# Replacements at the interface of a glutaredoxin minibinder

The starting design is a 94-residue helical minibinder that sits against glutaredoxin, a small thiol-disulfide redox protein.

Target sequence: MANIEIYTKATCPFCHRAKALLNSKGVSFQELPIDGDAVKREEMIKRSGRTTVPQIFIDAQHIGGCDDLYALDARGGLDPLLS

Starting binder: GPEERERLLRVIARAVERELGGPLSPDEARFMAEAFLLFANVIARSLGLGSISEIDVDDPAFERAVRELYADTEPRHGRFAYAALREAILAAKQ

Folding the sequences together gives this model.
Amino acid sequence: MANIEIYTKATCPFCHRAKALLNSKGVSFQELPIDGDAVKREEMIKRSGRTTVPQIFIDAQHIGGCDDLYALDARGGLDPLLS
Amino acid sequence: GPEERERLLRVIARAVERELGGPLSPDEARFMAEAFLLFANVIARSLGLGSISEIDVDDPAFERAVRELYADTEPRHGRFAYAALREAILAAKQ
């Protein structure tokens, strides 16, 4: 079972879109909201090198944001990481 | 009312589909539309307005409110959100 983490904000529709893709694969994930949480936001930036949400990690590997997750899936790379 | 809410959700869902370049599953479309309607109401309240139909989409205050709400998103996602919110508000004025 892959360990999936996603950094999010409540106002972010692309966070919802990323979660929708993961849900469609039948996998669970740990949501890490950064809303009002400067420590969590700095954690995301340090781990990803990016300041935007969402940021997705699978088995501690940085996948990227929503667009990166969808692009990975489109090229057949996501399913192997989830098994 | 419930009928007006459902009409707005349908308008927003179509705007989301246009911006993403394809149809969404019914569950995804509904979820995103509900989120944008919620955010339109958050913006109305931040501007001191009683409903989203009162928002002037050409007022720079609206653009600033959207930019602040989506500050931690990629710029193209912020522009997408701006377009979807604008559609929701204009539909609410009818």
């Amino acid at each position: 079972m892959a360990n999936i983490e996603i950094y999010t904000k409540a106002t972010c529709p692309f966070c919802h879109r990323a979660k929708a893709l993961l849900n469609s694969k039948g996998v669970s994930f740990q949501e890490l909201p950064i809303d009002g949480d400067a420590v969590k936001r700095e954690e995301m930036i340090k781990r990803s090198g990016r300041t935007t949400v969402p940021q997705i990690f699978i088995d501690a590997q940085h996948i990227g944001g929503c667009d990166d997750l969808y692009a990975l899936d489109a090229r057949g790379g996501l399913d192997p990481l989830l098994s | 009312g419930p009928e007006e809410r459902e009409r707005l959700l349908r308008v927003i869902a179509r705007a989301v589909e246009r911006e993403l370049g394809g149809p969404l599953s019914p569950d995804e479309a509904r979820f995103m539309a509900e989120a944008f309607l919620l955010f339109a109401n958050v913006i109305a309240r931040s501007l001191g307005l009683g409903s989203i139909s009162e928002i002037d989409v050409d007022d720079p205050a609206f653009e600033r409110a959207v930019r602040e709400l989506y500050a931690d998103t990629e710029p193209r996602h912020g522009r997408f959100a701006y377009a979807a919110l604008r559609e929701a508000i204009l539909a609410a004025k009818q």

The binder lays helix 2 across the target's Ala10, Thr11, Pro13, His16 and Arg17. Helix 3 meets target Thr11, helices 1 and 4 flank target Phe14, and the loop before helix 4 reaches target Lys9, Arg41, Thr52 and Val53. All structures and binding effects here are computed, and confirming them would take experiments.

Each candidate is built on the current lead, initially the starting design, and compared with it. Residues belong to the binder unless marked as the target's.

## Helix 4 and the loop before it

The first candidate carries Arg76→Ala, at a helix 4 residue that forms a salt bridge with target Asp67. It is predicted to be harmless. Alanine makes no lasting contact, and Leu20 comes off target Phe14. The bridge seems dispensable, but a tie does not displace the current lead.

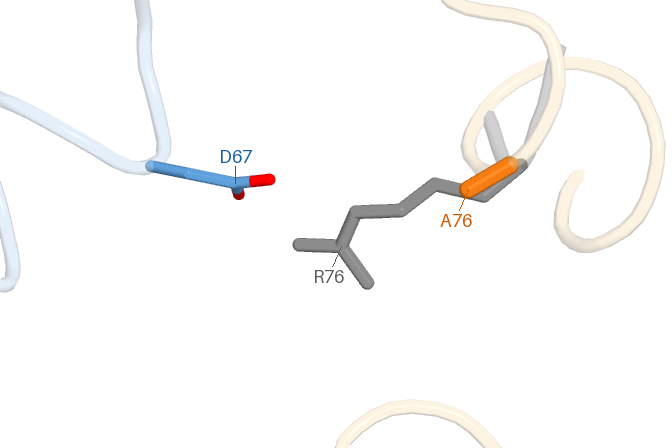
Arg76→Ala beside target Asp67, with the old side chain gray, the new one orange and the target blue. Throughout, dashed lines are the polar contacts of just the one model drawn; the description keeps to bonds found in a majority of the models.

Next come Asp72→Phe and His77→Tyr. Asp72 pairs with target Lys9 and Arg41 and hydrogen-bonds to target Val53, backbone to backbone. His77 rests on target Phe14 and hydrogen-bonds to target Asp67. This candidate is predicted to bind more weakly. It has no reliable pose, and either lost charge or added bulk could be responsible.

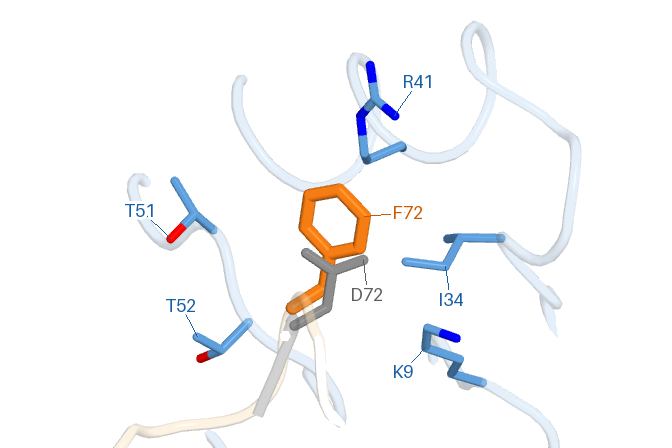
Asp72→Phe with target Lys9, Arg41 and their neighbors.

Glu74→Asn with Arg76→Tyr changes the loop residue lying against target Thr52 and the partner of target Asp67. The pair is predicted to be harmful. Its placement is uncertain, but since alanine is tolerated at 76, losing that salt bridge is unlikely to be the whole explanation.

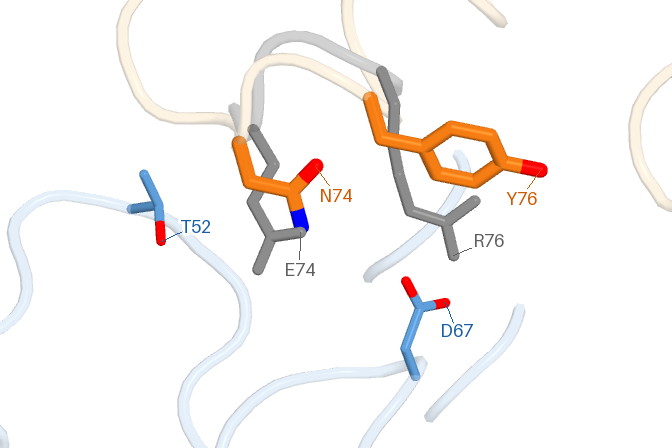
Glu74→Asn and Arg76→Tyr with target Thr52 and Asp67.

## Around target Phe14 and Arg17

Met32→Phe alters a helix 2 residue touching target Pro13 and Arg17, while His77→Gln alters the contact with target Phe14 and Asp67. Predicted binding is about the same. Phe32 keeps methionine's partners, and Gln77 lies against target Phe14 while hydrogen-bonding to the backbone of target Phe14 and Val53. Those bonds may offset the loss of histidine's own bond and of Asp72's packing against target Lys9.

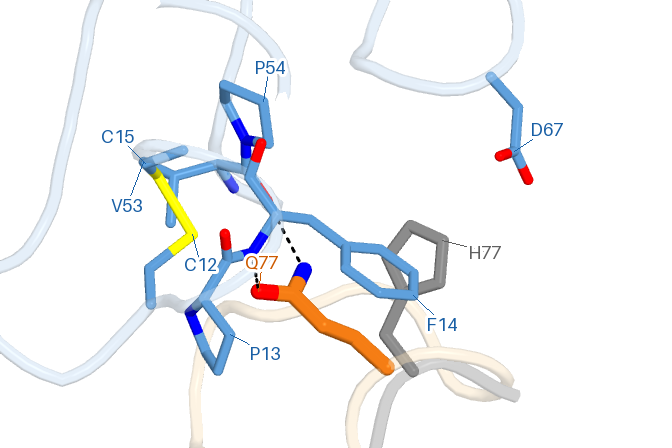
His77→Gln among target residues including Phe14, Val53 and Asp67.

On helix 1, Leu20→Glu replaces a side chain that leans on target Phe14 and Arg17. The replacement is predicted to be harmless. Glu20 forms a salt bridge with that arginine while Met32 picks up the phenylalanine, plausibly an even trade.

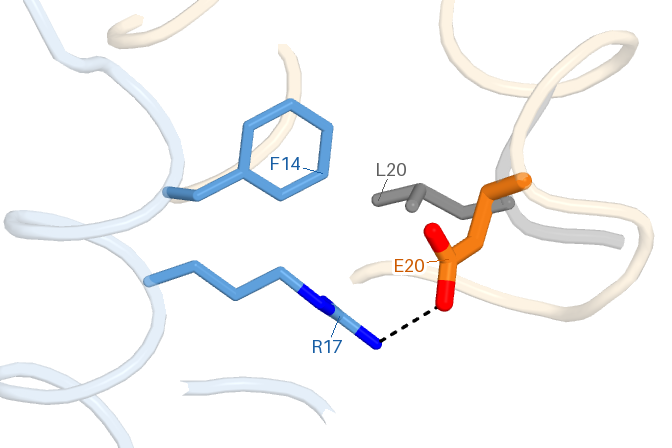
Leu20→Glu beside target Phe14 and Arg17.

Glu28→Trp and Glu74→Arg replace the helix 2 acid paired with target Arg17 and the loop acid against target Thr52. Weaker binding is predicted. No dependable pose emerges, so the lost negative charge and the larger side chains both remain suspects.

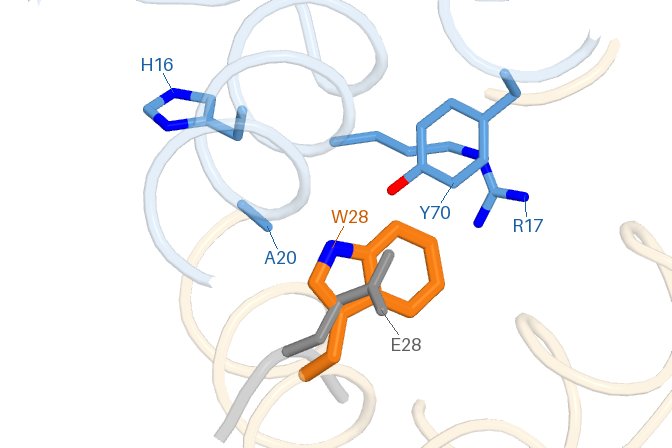
Glu28→Trp with target His16, Arg17, Ala20 and Tyr70.

Another candidate combines Phe31→Gln, at a ring resting on target His16, with Thr73→Ser, at a loop residue that only grazes target Cys12, Thr52 and Val53. Together they are predicted to be harmless. The geometry is unresolved, though the result suggests that neither original side chain is essential.

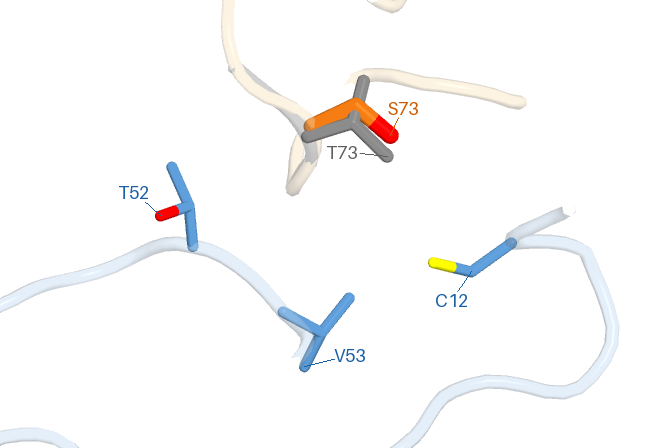
Thr73→Ser near target Cys12, Thr52 and Val53.

Glu28→Gln neutralizes the partner of target Arg17, and His77→Ile puts a branched hydrocarbon where histidine meets target Phe14 and Asp67. The candidate is predicted to bind more weakly. Its contacts cannot be assigned. Unlike histidine or glutamine, isoleucine has no side-chain hydrogen bonding, which may matter, but so may the missing charge at 28.

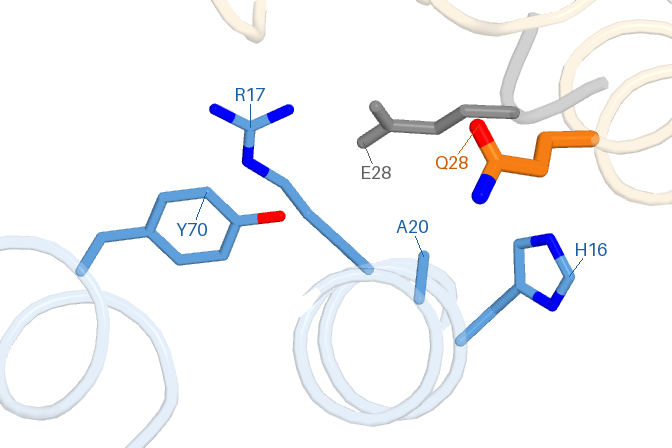
Glu28→Gln with target His16, Arg17, Ala20 and Tyr70.

## Target Thr11 and the charged flanks

Tyr70→Trp changes a helix 3 residue that hydrogen-bonds to the backbone of target Thr11 and touches target Pro13. It comes with Phe80→Asn, at a helix 4 ring against target Phe14. Predicted binding hardly moves. Trp70 preserves tyrosine's interactions, probably helped by its indole NH, while Asn80 finds no stable partner. Target Arg17 trades its Glu28 bridge for hydrogen bonds to the backbone of Leu20 and Gly21, and Met32 shifts from target Pro13 to target His16, so gains may balance losses.

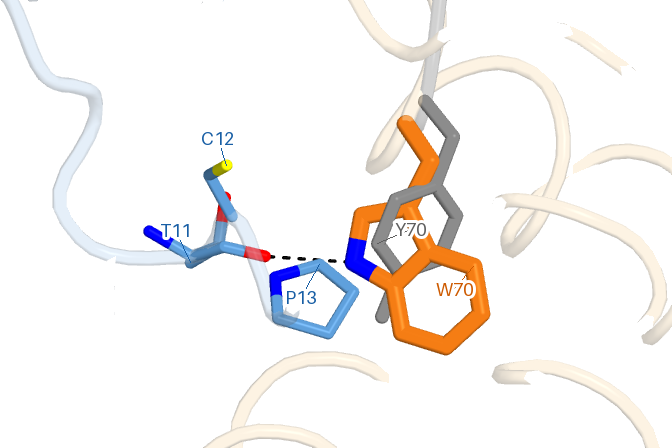
Tyr70→Trp beside target Thr11, Cys12 and Pro13.

Asp72→Pro changes only the loop residue that engages target Lys9, Arg41 and Val53. It is predicted to be harmful, with no well-defined pose. Proline lacks both the carboxylate and a backbone NH, and its ring may also distort the loop.

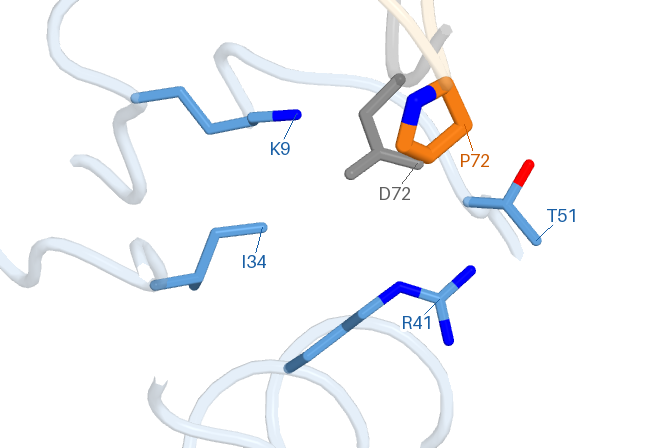
Asp72→Pro with target Lys9, Ile34, Arg41 and Thr51.

Glu28→Tyr with His77→Ile again alters the bridge to target Arg17 and the contacts with target Phe14 and Asp67. The combination is predicted to bind more weakly, and how it docks is unclear. Both candidates containing Ile77 also lose Glu28, so isoleucine cannot be blamed separately.

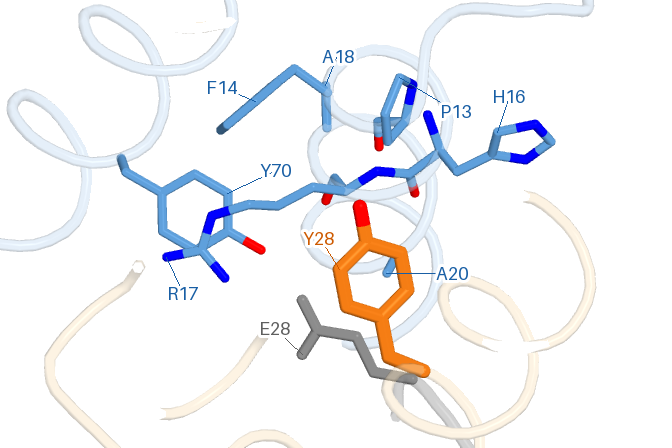
Glu28→Tyr laid onto the current lead's pose, near target residues including His16, Arg17 and Tyr70.

Glu74→Ser shortens and neutralizes the side chain against target Thr52. This is predicted to be harmless. There is no trustworthy structure to inspect, but position 74 apparently can do without its charge.

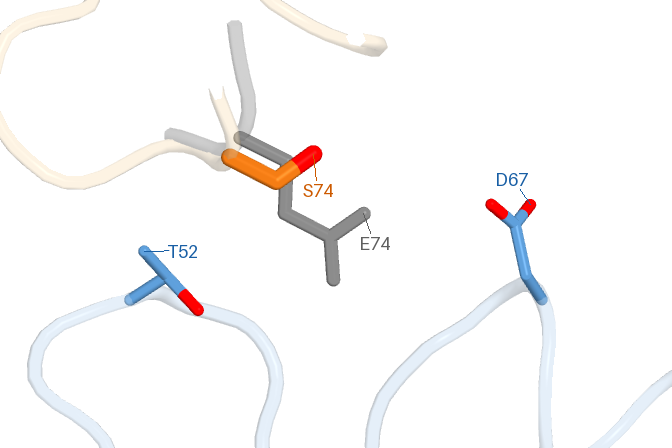
Glu74→Ser with target Thr52 and Asp67.

Asp72→Val puts a nonpolar side chain in place of the acid between target Lys9 and Arg41. Binding is predicted to weaken, and the pose is uncertain. Valine retains the backbone NH that proline lacks, so the missing carboxylate is the simplest explanation that covers valine, proline and phenylalanine.

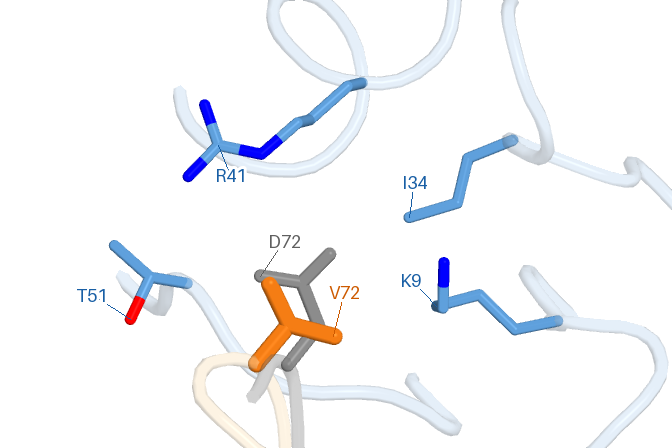
Asp72→Val with target Lys9, Ile34, Arg41 and Thr51.

## Helix 2 along the target helix

Glu28→Arg reverses the charge facing target Arg17. The replacement is predicted to be harmful. Although no settled pose supports the idea, repulsion between the arginines is a reasonable guess. Every candidate that removes this acid fares worse, but only this one isolates the position.

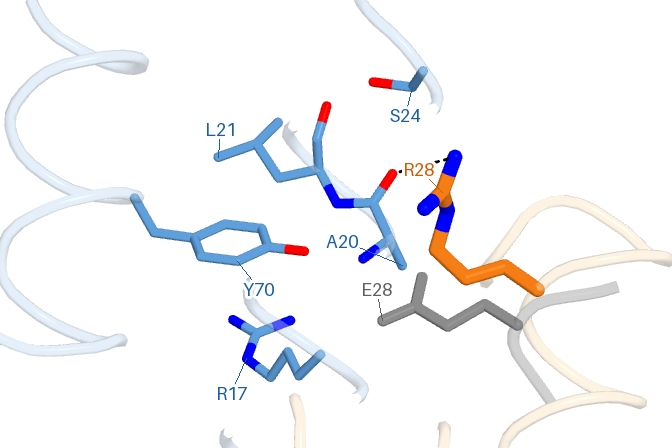
Glu28→Arg among target residues including Arg17, Ala20 and Tyr70.

Phe31→Val and Phe36→Leu replace the rings lying on target His16 and Pro13, respectively. This candidate is predicted to bind more tightly and becomes the current lead, so both replacements carry forward.

The smaller side chains keep the same partners. Met32 gains target Phe14 and Glu28 meets target Tyr70, while the Glu28 bridge to target Arg17 and the His77 bond to target Asp67 drop out. Less bulk may let helix 2 settle more comfortably, though neither replacement can take the credit alone. Whatever Glu28 contributes seems not to depend strictly on an intact salt bridge.

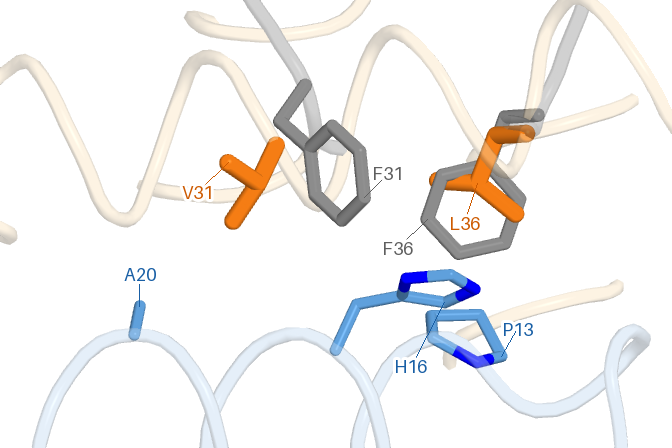
Phe31→Val and Phe36→Leu with target Pro13, His16 and Ala20.

On this background, Ala35→Ser adds a hydroxyl to a small residue touching target His16. It is predicted to be harmless and is not retained. Ser35 hydrogen-bonds to the backbone of target Thr11 and contacts target Pro13 and His16, while His77 regains its bond to target Asp67. The cost of stripping water from the hydroxyl may cancel those gains.

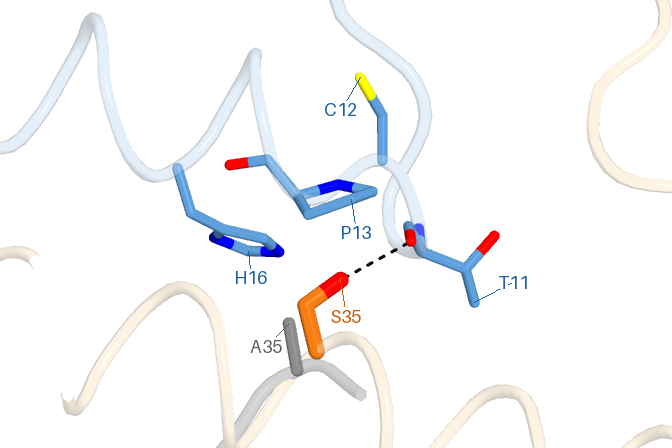
Ala35→Ser with target Thr11, Cys12, Pro13 and His16.

## The rim at target Thr52, Phe14 and Ala10

Glu74→Asp shortens a residue that, in the current lead, both touches and hydrogen-bonds to target Thr52. Predicted binding is essentially unchanged, so glutamate stays. Asp74 sits near the like charge of target Asp67, while His77 recovers its bond to that residue, possibly compensating.

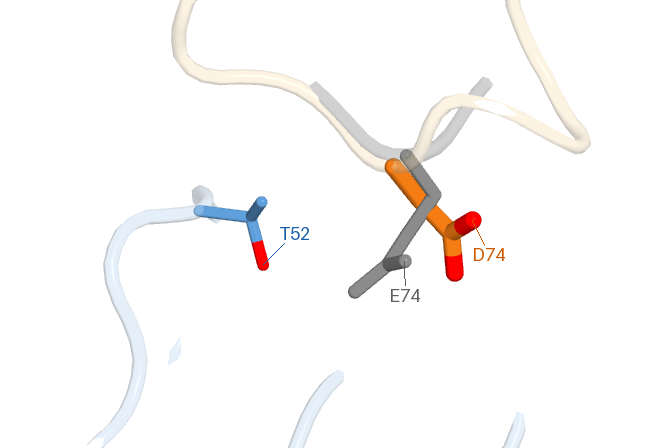
Glu74→Asp beside target Thr52.

Phe80→Ile replaces the helix 4 ring that now contacts target Pro13 and Phe14. The candidate is predicted to bind much more tightly and takes over as the current lead. Ile80 keeps only target Phe14. Elsewhere, Leu24 and Glu28 come against target Arg17, and the Glu28 salt bridge returns.

A compact hydrophobic side chain may allow better seating while preserving the contact. That would fit the tie seen with asparagine, which is also smaller but loses the contact, although that candidate had a second replacement and a different background.

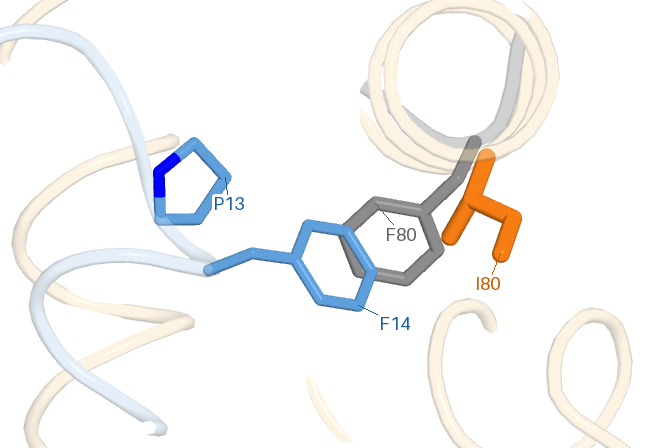
Phe80→Ile with target Pro13 and Phe14.

Phe39→Gly removes a helix 2 side chain that covers target Ala10 and Thr11. It is predicted to be helpful and joins the current lead. Gly39 only brushes target Thr11, but Ala35 now reaches target Thr11 and Pro13, and Leu38 reaches target Ala10. Leu24 lets go of target Arg17, and binder Tyr70 of target Pro13. Glycine usually costs helix stability, so the benefit probably comes from letting its neighbors approach the target.

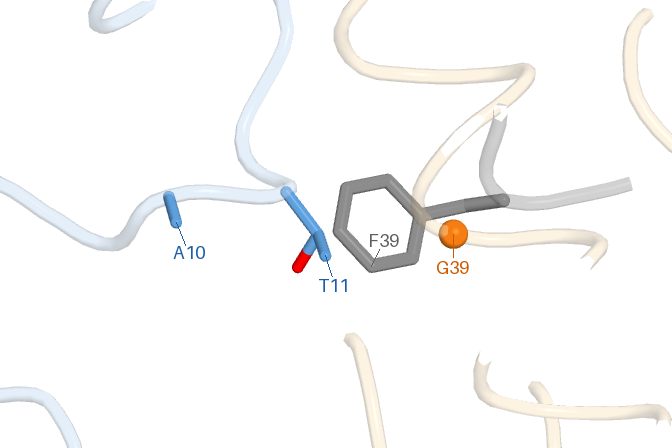
Phe39→Gly beside target Ala10 and Thr11.

## The interface as a whole

The best design overall carries Phe31→Val, Phe36→Leu, Phe39→Gly and Phe80→Ile. It is predicted to bind much more tightly than the start, with a confidently modelled interface.

Final binder: GPEERERLLRVIARAVERELGGPLSPDEARVMAEALLLGANVIARSLGLGSISEIDVDDPAFERAVRELYADTEPRHGRIAYAALREAILAAKQ

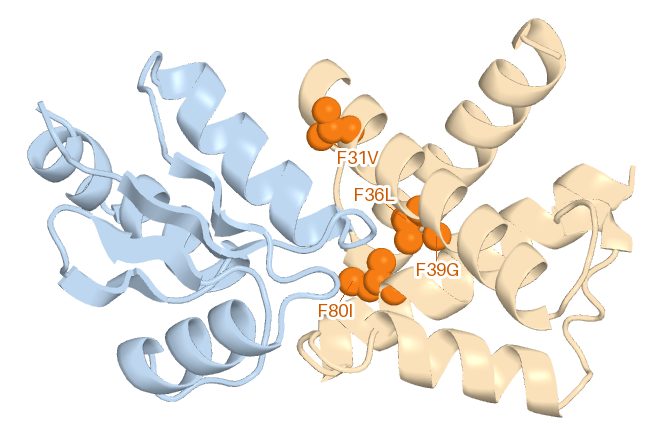
The final complex, with the target pale blue, the binder pale orange and side chains that differ from the start as orange spheres.

The predictions favor a compact, largely nonpolar face over the target's Ala10 to Arg17 stretch. Val31 meets target His16, Leu36 meets target Pro13, and Ile80 meets target Phe14, supported by Leu20, Met32, Ala35 and Leu38, with room left at 39. Phenylalanine appears too bulky at 39 and 80, and at one or both of 31 and 36.

Around that face, they favor acids at 72, toward target Lys9 and Arg41, and at 28, toward target Arg17. Position 70 suits an aromatic hydrogen-bond donor directed at the backbone of target Thr11. Position 77 appears to suit histidine or glutamine, though the evidence for 70 and 77 comes from paired replacements. Positions 20, 74 and 76 tolerate the single replacements tried.

The predictions argue against removing the acids at 28 and 72, and against crowding this face with large rings where a smaller residue can keep the contact or let a neighbor make it.